Mutating an antibody Fv against TsaE

The target is the tRNA threonylcarbamoyladenosine biosynthesis protein TsaE from Alkalispirochaeta.

Target sequence: MIITLQGDLGAGKSVFARALGRALGVEEPMPSPTFSLVHEYQGRLPLLHIDLYRLSGEDEFDLLGLEEAMEGAATLVEWPERAPRLLEEAAVRVTITIASQAPHPHDQIRTITIE

Starting Fv, numbered sequentially along its heavy (H:) and light (L:) chains: VH: EVKLVESGGGLVKPGGSLKLSCAASGFSFKYDSMSWVRQSPEKRLEWVAEVLPNGGIVYYPDTVTGRFTISRDNAKNILYLEMSSLRSEDTAMYYCTRWGKDEDSGTLFNYWGQGTLVTVSA VL: DILLTQSPASLSASVGETVTITCRASENIYSPLAWYQQKQGKSPQLLVYNEDDLAEGVPSRFSGSGSDTQFSLKINTLQPEDFGTYYCQHFSISTSTFGGGTKLEIK

Here is the predicted structure of the unmutated complex.
Amino acid sequence: MIITLQGDLGAGKSVFARALGRALGVEEPMPSPTFSLVHEYQGRLPLLHIDLYRLSGEDEFDLLGLEEAMEGAATLVEWPERAPRLLEEAAVRVTITIASQAPHPHDQIRTITIE
Amino acid sequence: EVKLVESGGGLVKPGGSLKLSCAASGFSFKYDSMSWVRQSPEKRLEWVAEVLPNGGIVYYPDTVTGRFTISRDNAKNILYLEMSSLRSEDTAMYYCTRWGKDEDSGTLFNYWGQGTLVTVSA
Amino acid sequence: DILLTQSPASLSASVGETVTITCRASENIYSPLAWYQQKQGKSPQLLVYNEDDLAEGVPSRFSGSGSDTQFSLKINTLQPEDFGTYYCQHFSISTSTFGGGTKLEIK
Repeated sequence: MIITLQGDLGAGKSVFARALGRALGVEEPMPSPTFSLVHEYQGRLPLLHIDLYRLSGEDEFDLLGLEEAMEGAATLVEWPERAPRLLEEAAVRVTITIASQAPHPHDQIRTITIE
Repeated sequence: EVKLVESGGGLVKPGGSLKLSCAASGFSFKYDSMSWVRQSPEKRLEWVAEVLPNGGIVYYPDTVTGRFTISRDNAKNILYLEMSSLRSEDTAMYYCTRWGKDEDSGTLFNYWGQGTLVTVSA
Repeated sequence: DILLTQSPASLSASVGETVTITCRASENIYSPLAWYQQKQGKSPQLLVYNEDDLAEGVPSRFSGSGSDTQFSLKINTLQPEDFGTYYCQHFSISTSTFGGGTKLEIK
């Protein structure tokens, strides 16, 4: 199952990722995989946490060779825009935007769109 | 214990070639990206190569493109850097670096080896 | 490509002082920025990733902040072991870039 996660920097993508992991029983802190590209976890299902920010496009995603690992796992993909076919294949597409001009940053309202 | 050990440095004349190795131990090599970073005598750091987890994607800055080749042998846990057409400005300490997730704690880590010195001198 | 400009290039300070080192990007960056410490004769070591997350085992007197083009590393209450050289690094599409470094010396 592919879950895509879109949102600007600071929109709350990492908070969403940790919440998803905890719902699947992942106890680990789940740091962003932007530096390493792919992190594996074991919850109720295997979980792949992938960040495509550093890739130039779909051809590079295909070259990562993750297709077999993804078949048995929940797969959370940040920056799916780098591989648009993933957006078409996603079972769930999540978009997080900042929707308010609250005077304090921690009071900002996020809109989560799930498709 | 995670460990990265570079080797293969030495003194070489301009136009020469060297092949560096980085032996990795204490972790799975499969899903980590690996890089070479060099430090000049002036202590400036420059990223010079990266290879992504399966070895199919490699990146280089313009300063070394066409002269350096990074590769990885995941079965042996060895990262390589083949350098050719060496110039005096390639003189540096060459570090092997890795970003990854600790499988036990789940925390992010970044490891550097101790480096191997390359001196390019007439 | 993106250039990272660190300032100051060198800084003298006494134990117990608080210092701030900056890293400025030539354009807005929406990707991770990391900070490293390098002690004399050693390889660099990660201090901060994702702008403000401390690496494992790094003392809480270190903190990172910033966004867009301006990033800072703050060291509260300098200790003798904090003297050395500090570098920032940014990762982008198919590339990464280091700042030029900041030497932190004992006064």

Every structure here is computed rather than measured, and every statement about binding is a prediction drawn from a modeled interface.

The first candidate is H:P53L + L:P32V, and its predicted recognition of the target is better than that of the starting design. In CDR-H2, H:P53 only grazes target L37 and L64, whereas the longer leucine rests against target V38 and L64. In CDR-L1, valine keeps the proline's contacts with target T34 and F35 and adds target Y53. That tyrosine loses L:S31 as a partner but gains L:H90 and L:Y30, which also reaches target W79. Fuller cover of nonpolar surface is a plausible reason for the gain, though the share of each mutation is unknown. Both are carried forward.

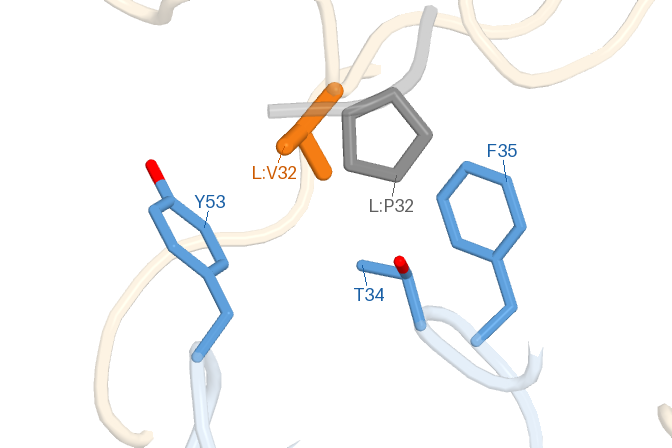
L:P32V beside target T34, F35 and Y53, with the old side chain in gray, the new one in orange and the target's residues in blue. In every panel, a dashed line is a polar contact in that particular model; the text follows the consensus of the predictions, so the two can differ.

For H:K30Y + H:E103R, the computed consequence for complex formation is a loss relative to the best design so far. H:K30, in CDR-H1, lies against target E40 and forms a salt bridge with it, while the uncharged tyrosine finds no lasting partner. Position H:103 in CDR-H3 only skims target E28 and E40 with either side chain, so the new positive charge makes no bridge to these acids. L:A34 picks up target F35. The missing salt bridge is the most visible change, but the pair does not establish it as the cause. Neither mutation is kept.

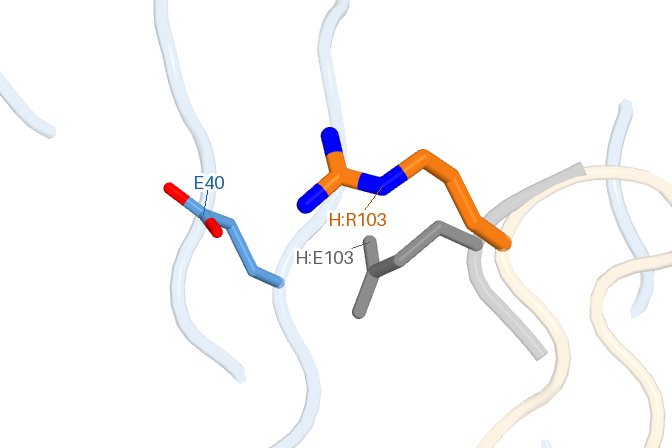
H:E103R, shown with target E40.

L:S31N, compared with the best design so far, is predicted to preserve affinity for the target. The CDR-L1 serine brushes target L9, and the larger asparagine settles against it. A polar amide probably gains little from lying beside a leucine, which cannot hydrogen bond through its side chain. The serine stays.

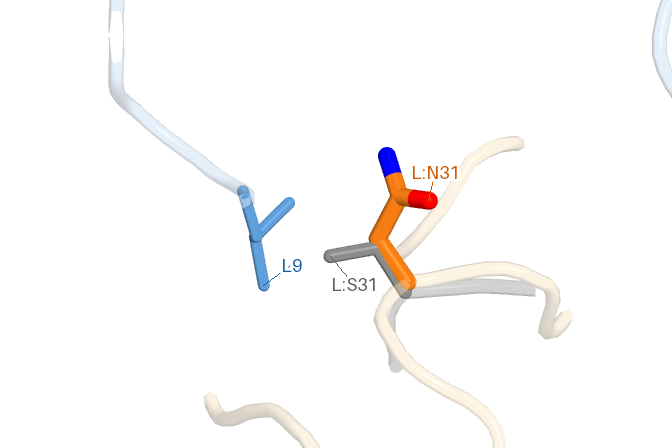
L:S31N, shown with target L9.

In the H:S33I + H:D104Y variant, modeled recognition of the target is essentially intact. H:S33 in CDR-H1 lies loosely by target F35, S36 and R54, and isoleucine makes firmer contact with the last two. In CDR-H3, H:D104 has a faint contact with target E28, and tyrosine has no steady one. Elsewhere, H:L53 gains target L37, L:A34 gains target F35 and L:F91 gains target T34. The contacts do not explain why this extra packing brings no advantage, and the candidate is set aside.

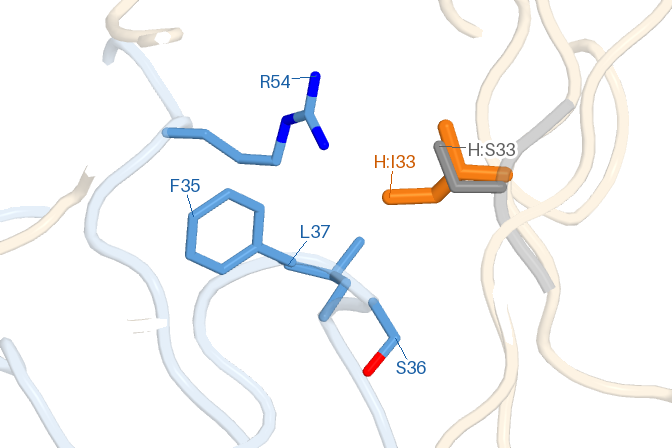
H:S33I, shown with target F35, S36, L37 and R54.

The next candidate, H:Y59W, brings a predicted gain in complex formation. The CDR-H2 tyrosine leans on target E60 and hydrogen bonds to it. Tryptophan does both and also spreads over target R54 and L55. H:N54 gains contact with target L64, while L:H90 loses target Y53. The indole seems to suit this mixed surface because it offers a donor to the carboxylate along with a broad face for the leucine and the arginine. As the only mutation, it can take the credit, and it joins the best design so far.

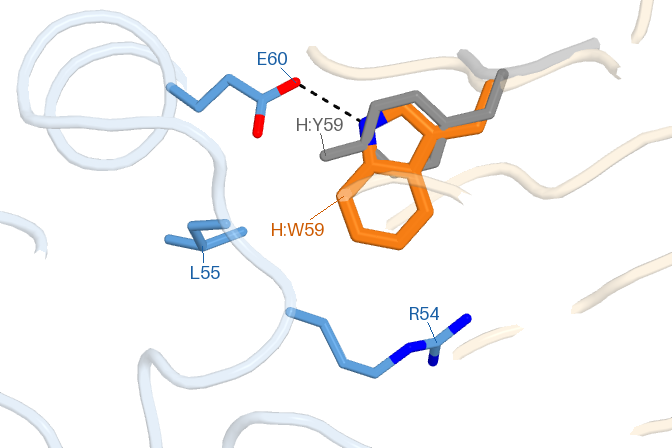
H:Y59W, shown with target R54, L55 and E60.

H:E50I + H:L52V, set against that design, is predicted to reduce affinity sharply. Both positions are in CDR-H2. H:E50 forms a salt bridge with target R54, whereas isoleucine makes no stable contact. H:L52 sits against target L37 and L64, and the shorter valine hardly reaches L37. Nearby, H:N54 loses its packing with target L64 and its hydrogen bonds to the backbone of target L63 and L64. The loop thus gives up charge pairing and hydrophobic reach together, and either could underlie the drop. Both mutations are discarded.

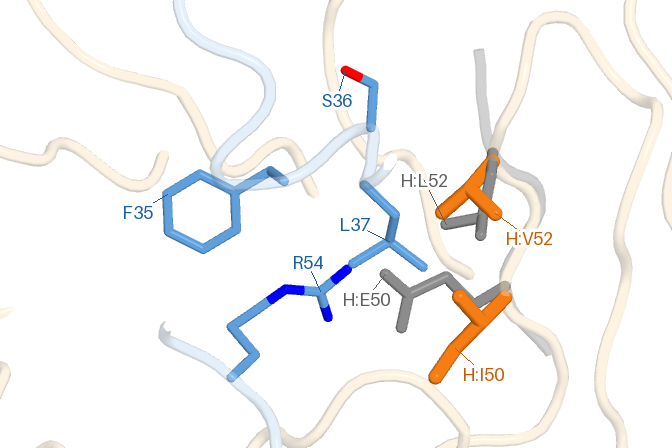
H:L52V + H:E50I with target F35, S36, L37 and R54, the old binder laid onto the new pose.

With H:Y31R + L:Y30H, predicted recognition of the target is about the same. H:Y31 in CDR-H1 covers target V38, E40 and L66, while arginine keeps only E40 and forms a salt bridge with it. L:Y30 in CDR-L1 touches target L9, Y53 and W79, and the smaller histidine keeps only Y53. The new charge pair may offset the lost nonpolar contact, or these contacts may simply matter little. Both tyrosines remain.

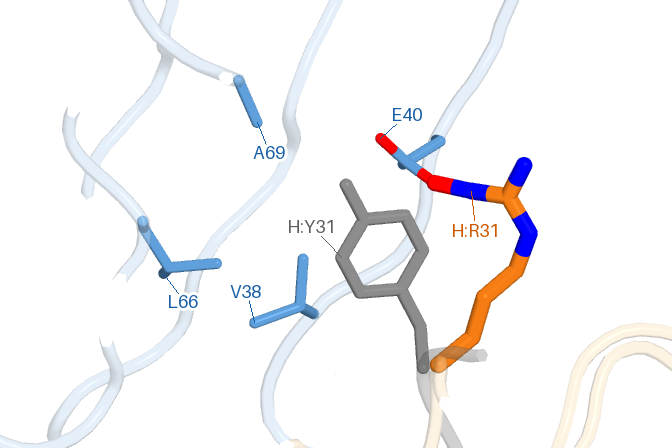
H:Y31R, shown with target V38, E40, L66 and A69.

For H:K30L + L:L33Y, the modeled effect on complex formation is a gain. In the best design so far, H:K30 now only grazes target E40, and leucine has no steady partner. L:L33 in CDR-L1 makes no regular target contact, and tyrosine just brushes target F35. Further away, L:S94 gains a hydrogen bond to target E60, while H:L52 loses target L64 and H:N54 loses its bonds to the backbone of target L63 and L64. Direct contacts do not account for the improvement, which may come from a small change in how the loops sit. It does suggest that the lysine at H:30 and those backbone bonds are dispensable. Both mutations are carried forward.

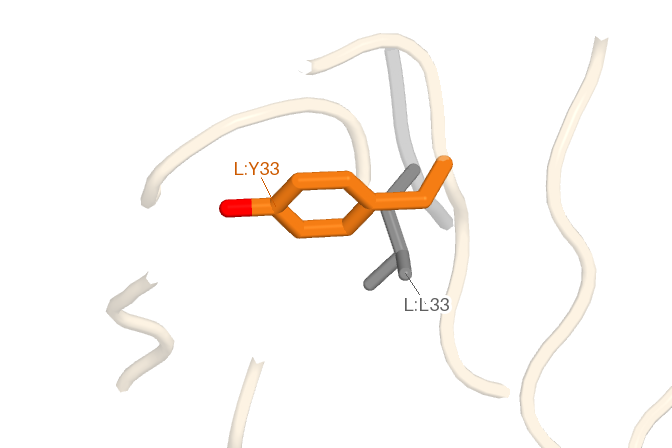
L:L33Y, with no target residue close enough to be drawn.

H:S33F + L:I93L is expected to weaken binding greatly compared with the updated design. H:S33 touches target S36, and phenylalanine adds target F35. In CDR-L3, L:I93 lies against target S56 and R82, but leucine holds only R82. H:L53 loses target V38, and H:K101 loses its hydrogen bond to the backbone of target E40, although it gains target P31 and H:N54 regains a bond to the backbone of target L64. The bulky ring may displace neighboring heavy-chain loops, given that isoleucine at H:33 was tolerated in an earlier pair. The lost contact at L:93 could equally contribute. The pair is dropped.

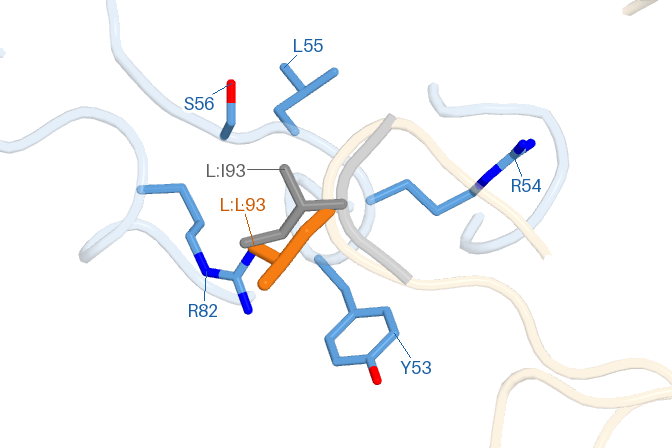
L:I93L, shown with target Y53, R54, L55, S56 and R82.

In the H:E103L + L:S31D variant, computed recognition of the target holds roughly steady. H:103 stays at the fringe of target E28 as either glutamate or leucine, and L:31 contacts target L9 as either serine or aspartate. L:Y30 gains hydrogen bonds to target K13 and W79 without an evident net benefit. Together with L:S31N, this suggests that L:31 accepts various small polar side chains. Neither mutation is adopted.

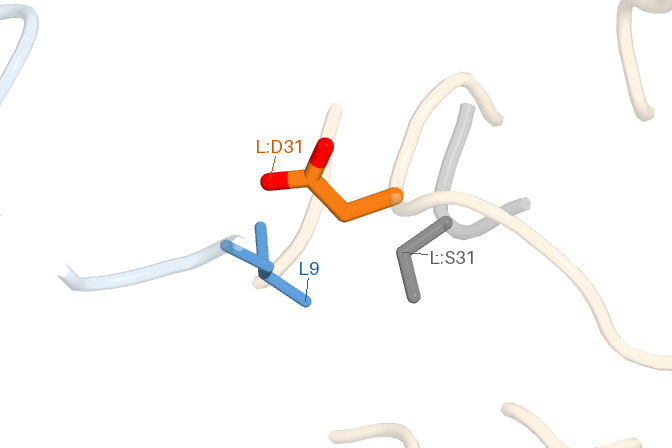
L:S31D, shown with target L9.

The predicted consequence of H:I57H + H:W99I for complex formation is a large loss. H:I57 in CDR-H2 rests on target E60 and L64. Histidine stays on E60 and hydrogen bonds to it, but exchanges L64 for target L63. H:W99 in CDR-H3 lies against target F35, and isoleucine touches both F35 and target S36. H:L52 regains target L64, but H:S33 loses target S36, L:Y30 loses target W79 and L:V32 loses target F35. A small aliphatic group may support the surroundings of F35 less well than an indole, and a polar ring may suit the leucine patch poorly. These effects cannot be separated, and neither mutation is kept.

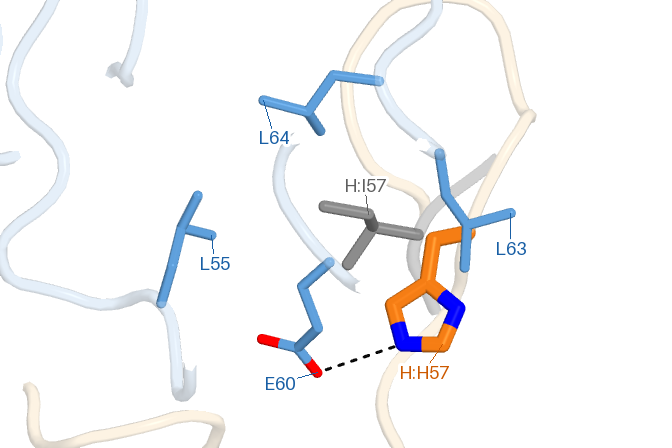
H:I57H, shown with target L55, E60, L63 and L64.

L:F91W + L:S94I, compared with the best design so far, is predicted to reduce affinity severely. Before these CDR-L3 mutations, L:F91 contacts target F35 and R54, and L:S94 makes a backbone-to-backbone hydrogen bond with target R54 as well as its bond to target E60. The variant cannot be placed reliably on the target, so its contacts are unknown. Tryptophan may be too large for the space, and isoleucine has no hydroxyl to offer E60, but both explanations are conjecture. The candidate is discarded.

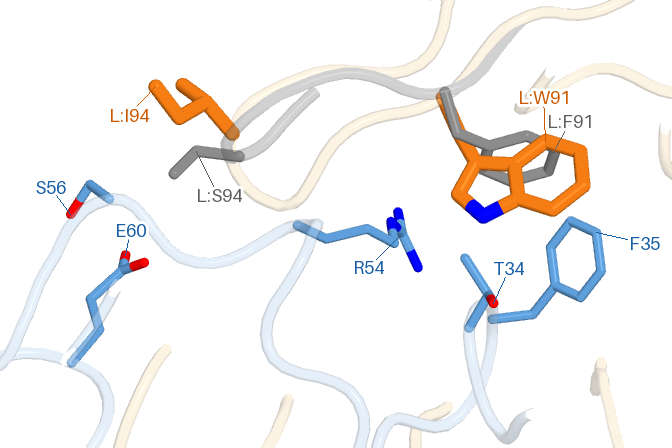
L:F91W + L:S94I with target T34, F35, R54, S56 and E60, the variant laid onto the earlier design's pose.

In the H:W59Y variant, which restores the starting residue, predicted recognition of the target is far poorer. Tyrosine still touches and hydrogen bonds to target E60, but gives up the tryptophan's contacts with target R54 and L55. L:S94 also loses its bond to target E60. This position has now been changed alone in both directions, and both comparisons favor tryptophan, apparently for its wider reach. H:W59 stays.

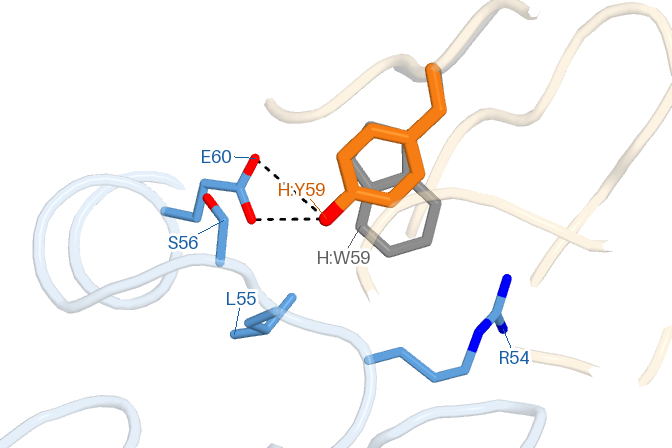
H:W59Y, shown with target R54, L55, S56 and E60.

For H:W99I + L:S94Y, the computed effect on complex formation is a heavy loss. Isoleucine at H:99 again touches target F35 and S36, where tryptophan contacts F35, and H:S33 again loses S36. Tyrosine at L:94 lies against target S56 and E60 and hydrogen bonds to both, but the serine's backbone bond with target R54 is gone. H:W59 loses its packing and hydrogen bond with E60, as though the new ring competes for it. The variant also gains contacts, L:Y49 with target P31, L:F91 with target T34 and a salt bridge from L:D53 to target R18, which evidently do not compensate. Both candidates containing H:W99I fare badly, although neither isolates it. The pair is not kept.

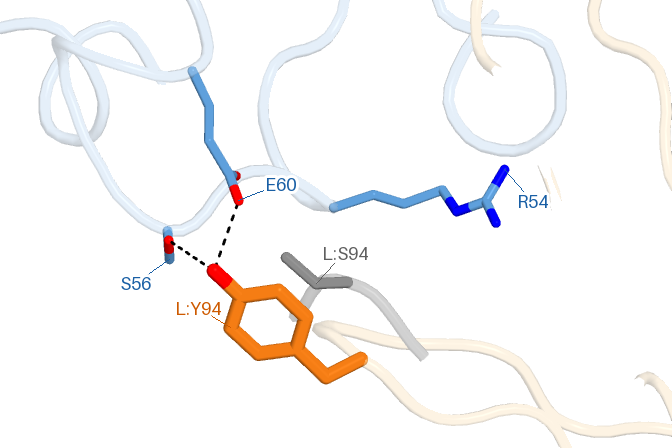
L:S94Y, shown with target R54, S56 and E60.

H:L53P + L:V32L is predicted to lower affinity substantially relative to the best design so far. H:L53 covers target V38, L64 and L66, whereas proline only skims target S36, L37 and L64. Leucine at L:32 keeps target T34 and Y53 but loses the valine's contact with target F35. H:L108 also loses F35, L:Y30 loses target W79 and L:S94 loses its bond to target E60, while H:L52 and H:N54 regain contact with target L64. Thinner cover of both the leucine patch and F35 is a likely explanation, with the contribution of each mutation unresolved. Neither is kept.

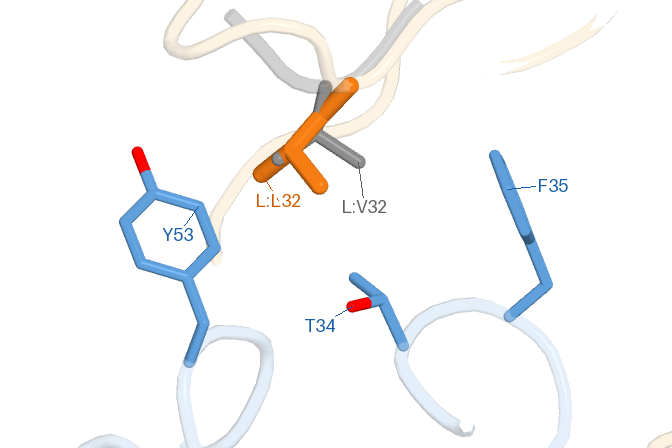
L:V32L, shown with target T34, F35 and Y53.

The best design overall carries H:K30L + H:P53L + H:Y59W + L:P32V + L:L33Y. It is predicted to bind far better than the starting design, and its interface is modeled with confidence.

Final sequence: VH: EVKLVESGGGLVKPGGSLKLSCAASGFSFLYDSMSWVRQSPEKRLEWVAEVLLNGGIVWYPDTVTGRFTISRDNAKNILYLEMSSLRSEDTAMYYCTRWGKDEDSGTLFNYWGQGTLVTVSA VL: DILLTQSPASLSASVGETVTITCRASENIYSVYAWYQQKQGKSPQLLVYNEDDLAEGVPSRFSGSGSDTQFSLKINTLQPEDFGTYYCQHFSISTSTFGGGTKLEIK

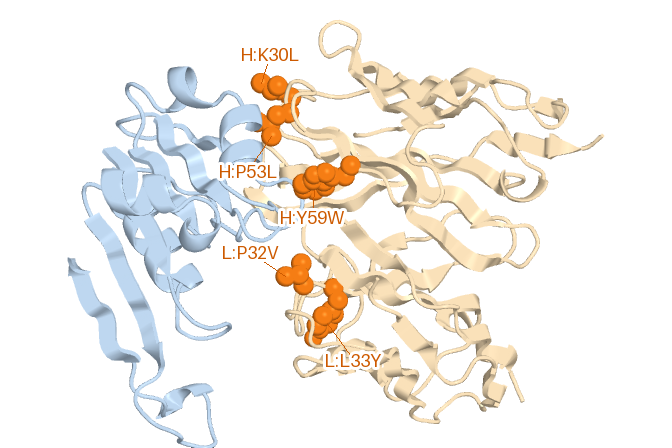
The whole final complex, with the target in pale blue, the binder in pale orange and the side chains that differ from the start as orange spheres.

The predictions favor a binder that engages the stretch of target from R54 to E60 with complementary chemistry. The clearest preference is for tryptophan over tyrosine at H:59, where it spans target R54 and L55 and hydrogen bonds to E60. Around it, the favored arrangement has an acid at H:50 paired with target R54, a small hydroxyl-bearing residue at L:94 bonding to the R54 backbone and to E60, and isoleucine at L:93 against target S56 and R82. These latter preferences, like those that follow, are inferred from contacts and paired mutations.

The predictions also favor close nonpolar cover of two patches. Target F35 is enclosed by H:W99, H:L108, L:V32, L:Y49, L:N50 and L:F91, with the valine extending to target T34 and Y53. Target L37, V38, L64 and L66 are met by aliphatic side chains with enough reach, H:L52, H:L53 and H:I57. Beside these, the positively charged H:K101 pairs with target E28 and bonds to the backbone of E40, though it was never mutated.

The changes to avoid, on these predictions, are removing the acid at H:50, shortening H:52, H:53 or H:99, making H:57 polar, placing an aromatic ring at H:33, and enlarging L:32, L:91 or L:94. Position L:31 appears permissive among small polar residues. Added contacts alone are a poor guide here, since the models often show no benefit from them, and a loss when the established contacts around target F35, R54 and E60 are disturbed.